The target was a bacterial HTH cro/C1-type domain-containing protein.

Target sequence: MRLREIFGTNLRRLRHASGLSQEELAHRAGINRNYVGLLERAANSPTLDTIERLAEELAVDPVRFFEKPGGR

Starting nanobody sequence, numbered sequentially along the chain: EVQLVESGGGLVQPGGSLRLSCTTSTSIFRFSTMGWYRQAPGKQRELVASIDRLGVTEYADSMKGRFTISRDNARNTVFLEMNNLTTEDTAVYYCNAERFRIFGPDENYWGQGTQVTVSS

Predicted complex (target, then binder):
Amino acid sequence: MRLREIFGTNLRRLRHASGLSQEELAHRAGINRNYVGLLERAANSPTLDTIERLAEELAVDPVRFFEKPGGR
Amino acid sequence: EVQLVESGGGLVQPGGSLRLSCTTSTSIFRFSTMGWYRQAPGKQRELVASIDRLGVTEYADSMKGRFTISRDNARNTVFLEMNNLTTEDTAVYYCNAERFRIFGPDENYWGQGTQVTVSS
Repeated sequence: MRLREIFGTNLRRLRHASGLSQEELAHRAGINRNYVGLLERAANSPTLDTIERLAEELAVDPVRFFEKPGGR
Repeated sequence: EVQLVESGGGLVQPGGSLRLSCTTSTSIFRFSTMGWYRQAPGKQRELVASIDRLGVTEYADSMKGRFTISRDNARNTVFLEMNNLTTEDTAVYYCNAERFRIFGPDENYWGQGTQVTVSS
């Protein structure tokens, strides 16, 4: 599994657990609303600055984005 | 102003059970790891249990098998089911909401506490 796919899967999970739409999260993070969708589908790689911004708005340790989906 | 409202404390006999609950605002609850802490007279506040927004739980070793934490996201409520209580469980129980901060200390919100007394 590519790192970009792990990130996108975890971003989606954490966003859903927080009750945010892609548009709401993008607005809070100050990024283009379509960009959250691209990241979740692993169409783009996030920059470190984007990861920090998303982590702050979701109130999660950034390492949560890189935990293996499916319990590992 | 942030308020965490605990309920369900009281007096119970050894071997008994209690269910604590804690409710807060959607804005606090949705971004928080929810937890229960307790403080017995003359002791430091200690973790009892926590549960994150994905439902991953943590329990202090001394509580294993007797206490269960759960959360109801629709009602912004966290619960602590306490079974097989002993006099050593007598304490004030505090609800906690912890919001992770990437830069700086995490934010912590505390309830006023609810007294649990285990006595014959």

All structures and binding outcomes here come from computation rather than experiment.

When the binder substitutions Leu54→Phe and Phe100→Arg were modeled in the first trial, the complex was greatly destabilized. Leu54 in CDR2 had rested against target Leu14, while Phe100 in CDR3 had covered target Ala59, Val60, Asp61 and Pro62. The variant could not be placed reliably on the target. Extra bulk at 54 or a charge replacing the ring at 100 could have disturbed the packing. The starting design remained the template, the base for further substitutions.

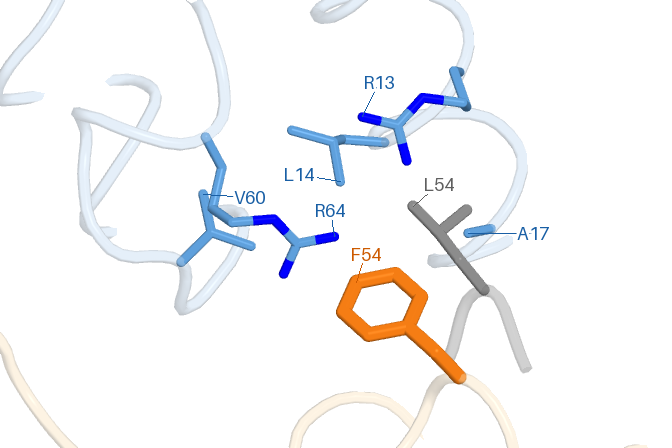
Leu54→Phe is shown with the old side chain in gray, the new one in orange, and target residues including Leu14, Ala17 and Arg64 in blue. Each close-up shows one of several predicted models, with close polar atoms joined by dashes; only those that persist from model to model count as bonds in the text.

In the second trial, Arg53→Leu with Phe100→Arg was expected to weaken binding severely. Binder Arg53, in CDR2, had touched target Ala17 and hydrogen-bonded to Ser18 and the backbone of Leu58 and Ala59. A leucine side chain cannot form such bonds, but with no dependable pose, and the Phe100 ring again removed, the loss could not be assigned to it.

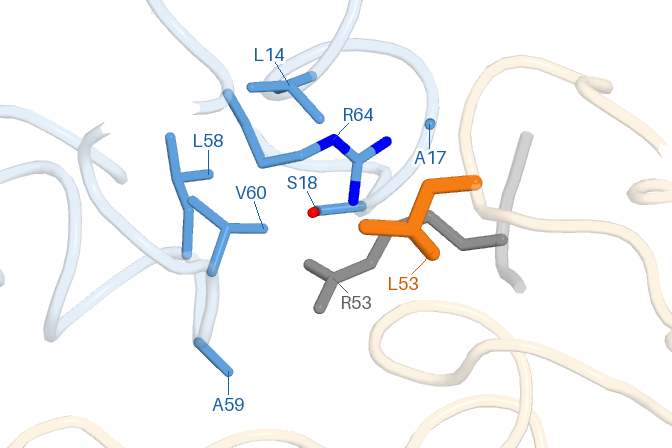
Arg53→Leu is shown near target Ala17, Ser18, Leu58 and Ala59.

The third trial gave reason to expect that Arg101→His with Ile102→Phe made binding stronger. At CDR3 position 101, a salt bridge to target Glu56 became a hydrogen bond. Phe102 lay against target Glu52, Glu56 and Pro62, as isoleucine had, and kept its backbone hydrogen bond to Glu56. Binder Phe103 gained a backbone hydrogen bond to that same glutamate, binder Phe31 traded target Leu58 for Ala59, and binder Arg53 lost contact with target Ala17. The broader ring may have seated the loop better, although neither substitution was tested alone. Both were carried into the new template.

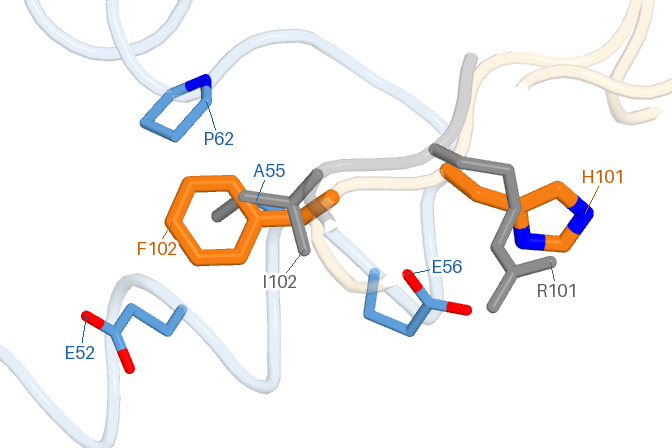
Arg101→His and Ile102→Phe are shown with target Glu52, Ala55, Glu56 and Pro62.

The Phe31→Ile and Arg99→Leu variant of the fourth trial showed much poorer predicted binding. Phe31 in CDR1 had nestled against target Ser18, Leu20 and Ala59, and Arg99 in CDR3 had also leaned on Ala59. No convincing complex emerged. Both replacements are hydrophobic, but they may have lacked the flat face or the reach of the originals.

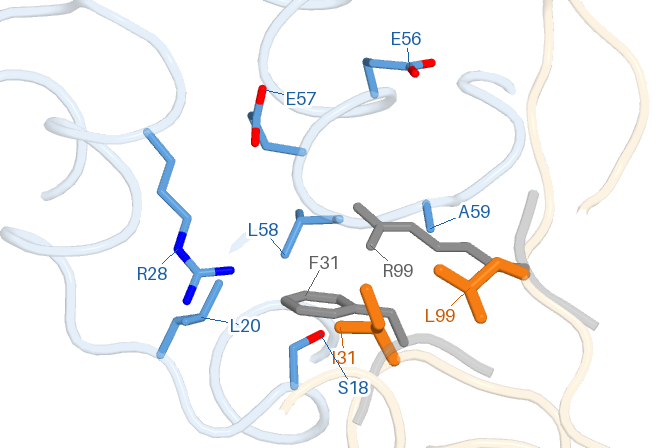
Phe31→Ile and Arg99→Leu appear beside target Ser18, Leu20, Leu58 and Ala59.

When Phe100→Tyr and His101→Arg were modeled in the fifth trial, the stability of the complex was essentially unaffected. Tyrosine covered the same target stretch, Ala59 to Pro62, suggesting that the site had room for a hydroxyl on the ring. Arg101 lay along target Glu56 and restored the salt bridge in place of histidine's hydrogen bond, while binder Phe31 picked up target Arg28. The added contacts brought no net advantage, so the template kept Phe100 and His101.

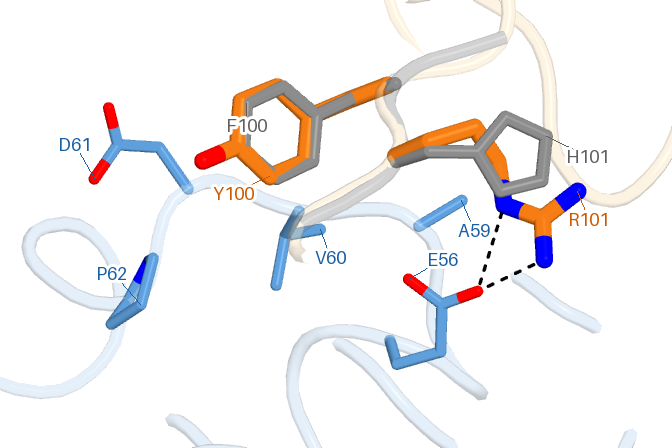
Phe100→Tyr and His101→Arg are shown with target Glu56 and Ala59 through Pro62.

In the sixth trial, Phe31→Met with Arg53→Trp was expected to weaken binding sharply. The variant had no trustworthy placement. Flexible methionine may have been a poor stand-in for the ring against target Ser18, Leu20 and Ala59. Equally, tryptophan may have been too bulky where arginine had hydrogen-bonded to target Ser18 and the nearby backbone.

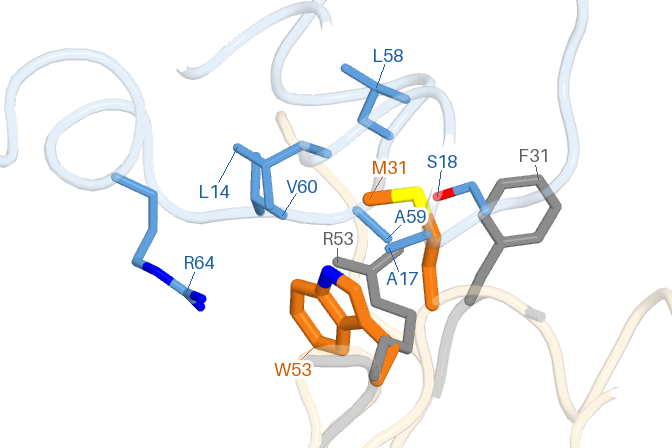
Phe31→Met and Arg53→Trp are overlaid on the template's pose near target Leu14, Ser18, Leu58 and Ala59.

There was reason to expect that the seventh trial's Leu54→Glu and Phe100→Lys made binding far weaker. Each put a charge where a hydrophobic side chain had met the target, at Leu14 and along Ala59 to Pro62, respectively. Charged groups are costly to strip of water, which may explain why no credible pose was found, even with target Asp61 as a possible partner for lysine.

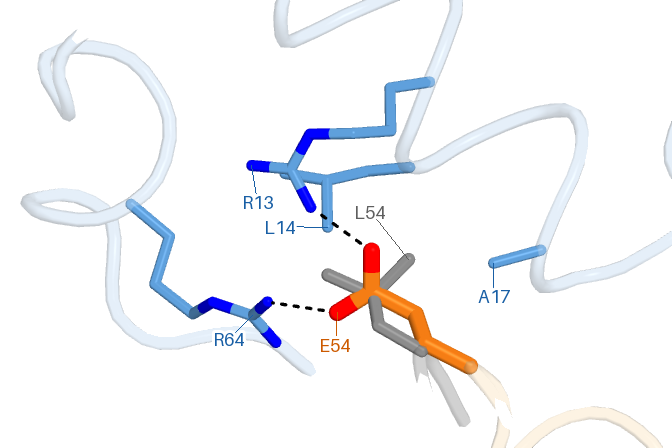
Leu54→Glu is shown among target Arg13, Leu14, Ala17 and Arg64.

The eighth trial's variant, Arg53→Phe with His101→Asp, showed far poorer computed binding. Phenylalanine removed the hydrogen-bonding group at 53, and aspartate put a negative charge where histidine had bonded to target Glu56. Repulsion between the carboxylates was a plausible cause, but the binder's position was too uncertain to confirm it, and the ring at 53 may also have mattered.

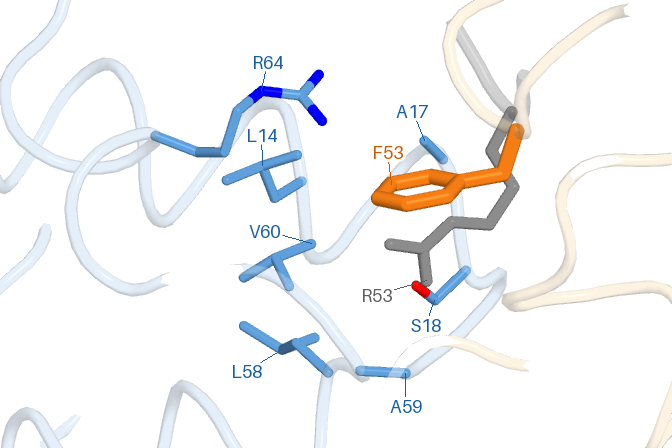
Arg53→Phe is overlaid on the template's pose beside target Leu14, Ser18, Leu58 and Ala59.

When Arg53→Ile and His101→Arg were modeled in the ninth trial, the complex was stabilized. Ile53 gave up the hydrogen bonds to target Ser18 and the backbone of Leu58 and Ala59, and instead joined binder Leu54 against target Leu14. Arg101 replaced histidine's hydrogen bond with packing and a salt bridge to target Glu56. In CDR1, Phe31 regained target Leu58, while Arg30 lost both its hydrogen bonds to the backbone of target Ser18 and Gly19 and its closeness to the like-charged target Arg28.

Because His101→Arg had been part of a neutral pair in the fifth trial, a compact hydrophobic contact at 53 was a reasonable explanation, though an unproven one. Both substitutions entered the template, which now carried Ile53, Arg101 and Phe102.

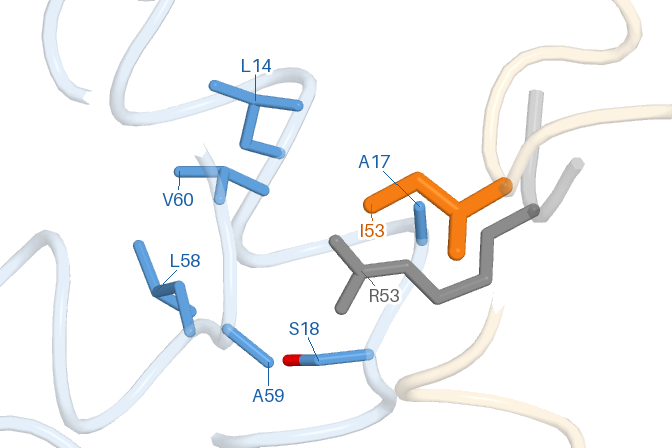
Arg53→Ile is shown with target Leu14, Ala17, Ser18, Leu58 and Ala59.

In the tenth trial, Phe31→Tyr with Arg101→Asn was expected to weaken binding greatly. Binder Phe31 had sat among target Ser18, Leu20, Leu58 and Ala59, a mostly nonpolar patch where a hydroxyl might fit badly. Asparagine, short and neutral, could not reproduce the salt bridge to target Glu56. The modeling gave no reliable complex from which to judge either effect.

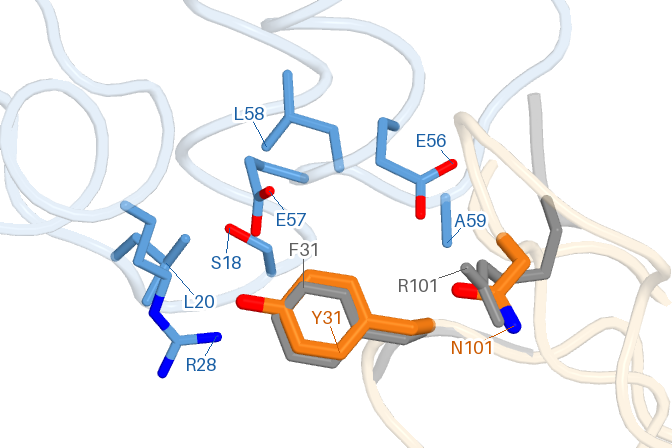
Phe31→Tyr and Arg101→Asn are laid onto the template's pose with target Ser18, Leu20, Glu56 and Leu58.

The eleventh trial gave reason to expect that Arg99→Phe with Phe103→Leu made binding much weaker. In CDR3, Arg99 had touched target Ala59, while Phe103 had lain across target Glu52 and Glu56 and bonded to Glu56 through its backbone. Leucine retains that backbone, but the altered side chains may have stopped the loop from presenting it properly. The variant's pose remained unresolved.

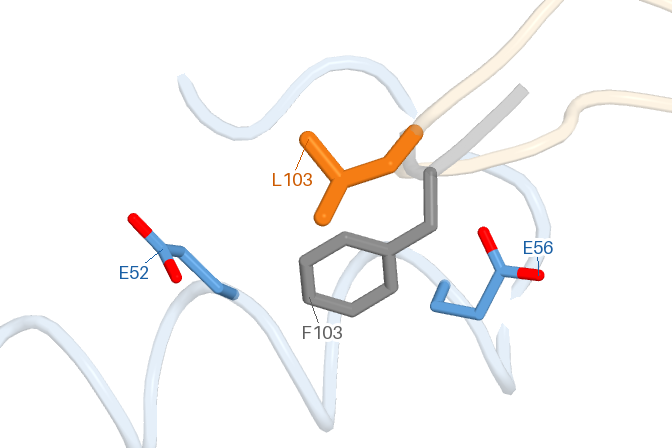
Phe103→Leu is overlaid on the template's pose next to target Glu52 and Glu56.

The Phe100→Tyr and Phe102→Val variant of the twelfth trial showed poorer predicted binding. Tyr100 preserved the contacts from target Ala59 to Pro62. Val102 still met target Glu52, Glu56 and Pro62, kept the backbone hydrogen bond and even added Ala55, but binder Arg101 no longer packed against Glu56. Since tyrosine had been tolerated in the fifth trial, valine was the likelier cause: a small side chain can reach the same neighbors while covering less surface. The template was retained.

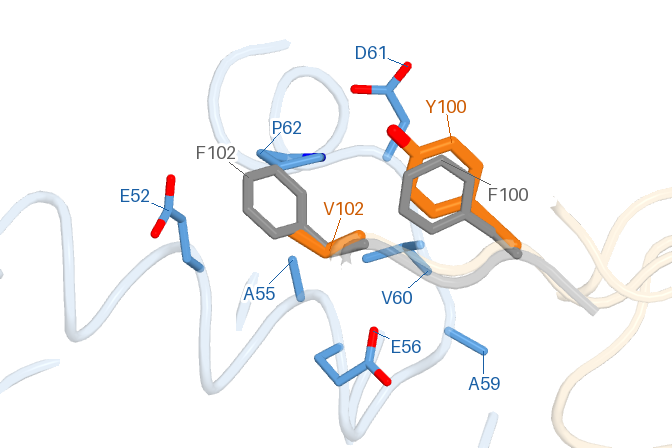
Phe100→Tyr and Phe102→Val appear with target Glu52, Ala55, Glu56 and Ala59 through Pro62.

When Phe100→Asn and Phe102→Asn were modeled in the thirteenth trial, the complex was severely destabilized. Together the rings had covered target Glu52, Glu56 and the stretch from Ala59 to Pro62, both touching the proline. Aromatic faces pack well against proline, and small polar amides probably could not replace that surface. No well-defined binding position remained.

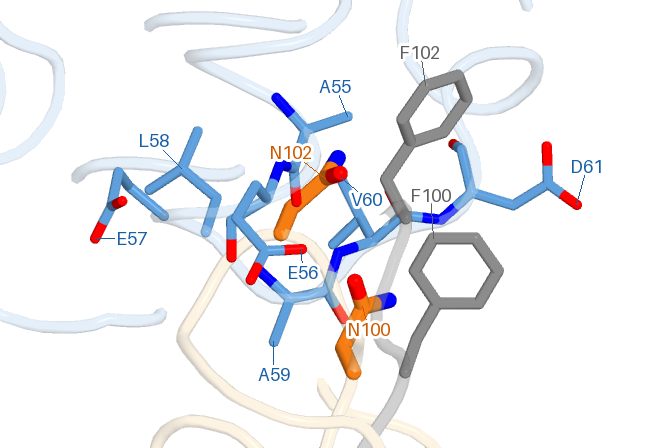
Phe100→Asn and Phe102→Asn are laid onto the template's pose along target Ala55 through Asp61.

In the fourteenth trial, Arg30→Ser with Phe31→Ile was expected to weaken binding drastically. In the template's CDR1, Arg30 had rested on target Ser18, and Phe31 on Ser18, Leu20, Leu58 and Ala59. Shrinking both may have left this patch poorly covered. As in the fourth trial, a variant with Ile31 could not be confidently positioned, though again a second substitution accompanied it.

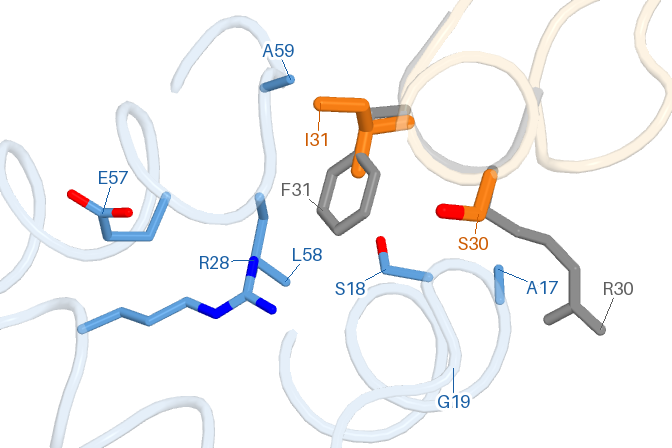
Arg30→Ser and Phe31→Ile are shown near target Ser18, Gly19, Arg28 and Leu58.

There was reason to expect that Leu54→Ile with Arg101→Asn, in the fifteenth trial, made binding far weaker. Isoleucine kept the hydrophobic character that had suited target Leu14, although it branches closer to the backbone than leucine. Asparagine again removed the charge that had paired with target Glu56. That was the larger chemical change, but without a dependable pose, a poor fit at 54 could not be excluded.

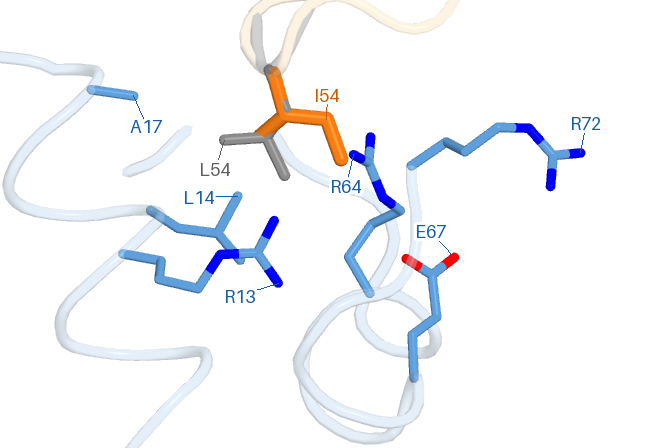
Leu54→Ile is overlaid on the template's pose near target Arg13, Leu14, Ala17 and Arg64.

The sixteenth trial's variant, Arg99→Val with Phe102→Val, showed much poorer modeled binding. It shortened the side chains that had reached target Ala59 and target Glu52, Glu56 and Pro62, respectively, and it yielded no convincing complex. Val102 had accompanied a milder loss in the twelfth trial, hinting that binder Arg99 mattered more than its modest contact could explain.

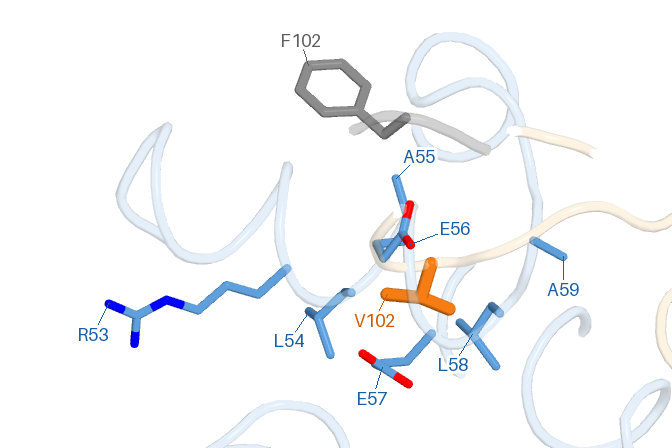
Phe102→Val is laid onto the template's pose beside target Ala55, Glu56, Glu57 and Ala59.

When Val56→Ser and Phe100→Arg were modeled in the seventeenth trial, the complex was strongly destabilized. Binder Val56, in CDR2, had made no consistent contact with the target, whereas Phe100 had spanned target Ala59 to Pro62. Like every variant lacking a ring at 100, this one had no reliable placement. Losing the ring was therefore the more plausible cause, although serine could have affected CDR2 indirectly.

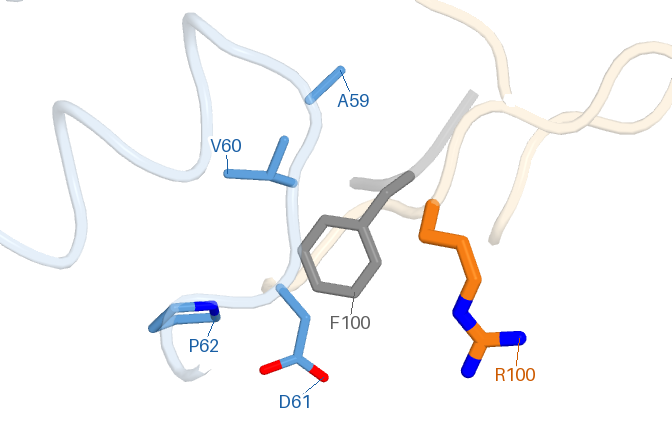
Phe100→Arg is shown with target Ala59, Val60, Asp61 and Pro62.

The best design overall was the template from the ninth trial. It differed from the start by Arg53→Ile and Ile102→Phe, position 101 having returned to arginine. Its predicted binding was far better than that of the start, and its interface was modeled with moderate confidence.

Final sequence: EVQLVESGGGLVQPGGSLRLSCTTSTSIFRFSTMGWYRQAPGKQRELVASIDILGVTEYADSMKGRFTISRDNARNTVFLEMNNLTTEDTAVYYCNAERFRFFGPDENYWGQGTQVTVSS

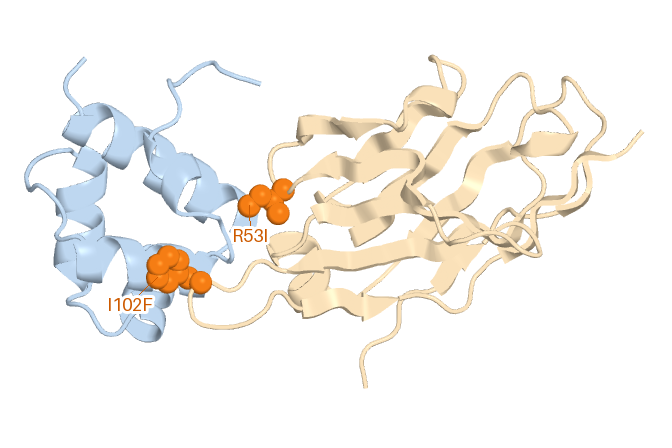
The whole final complex is shown with the target in pale blue, the binder in pale orange, and the side chains that differ from the start as orange spheres.

For this target, the predictions favored an aromatic CDR3: phenylalanine or perhaps tyrosine at 100 over target Ala59 to Pro62, and phenylalanines at 102 and 103 against the helix bearing Glu52 and Glu56. Target Glu56 was served by the loop's backbone and by arginine or histidine at binder position 101. In CDR2, they favored aliphatic Ile53 and Leu54 against target Leu14, and in CDR1, Phe31 against the patch around target Leu20 and Leu58. The best design also kept binder Arg30 on target Ser18, Arg99 on target Ala59, and the never-varied Asp52 in a salt bridge with target Arg64.

Because substitutions came in pairs, the cautions were inferences too. The predictions argued against charged or small polar residues at binder position 100, aspartate or asparagine at 101, smaller side chains at 102, large rings at 53, and replacing Phe31, Leu54, Arg99 or Phe103.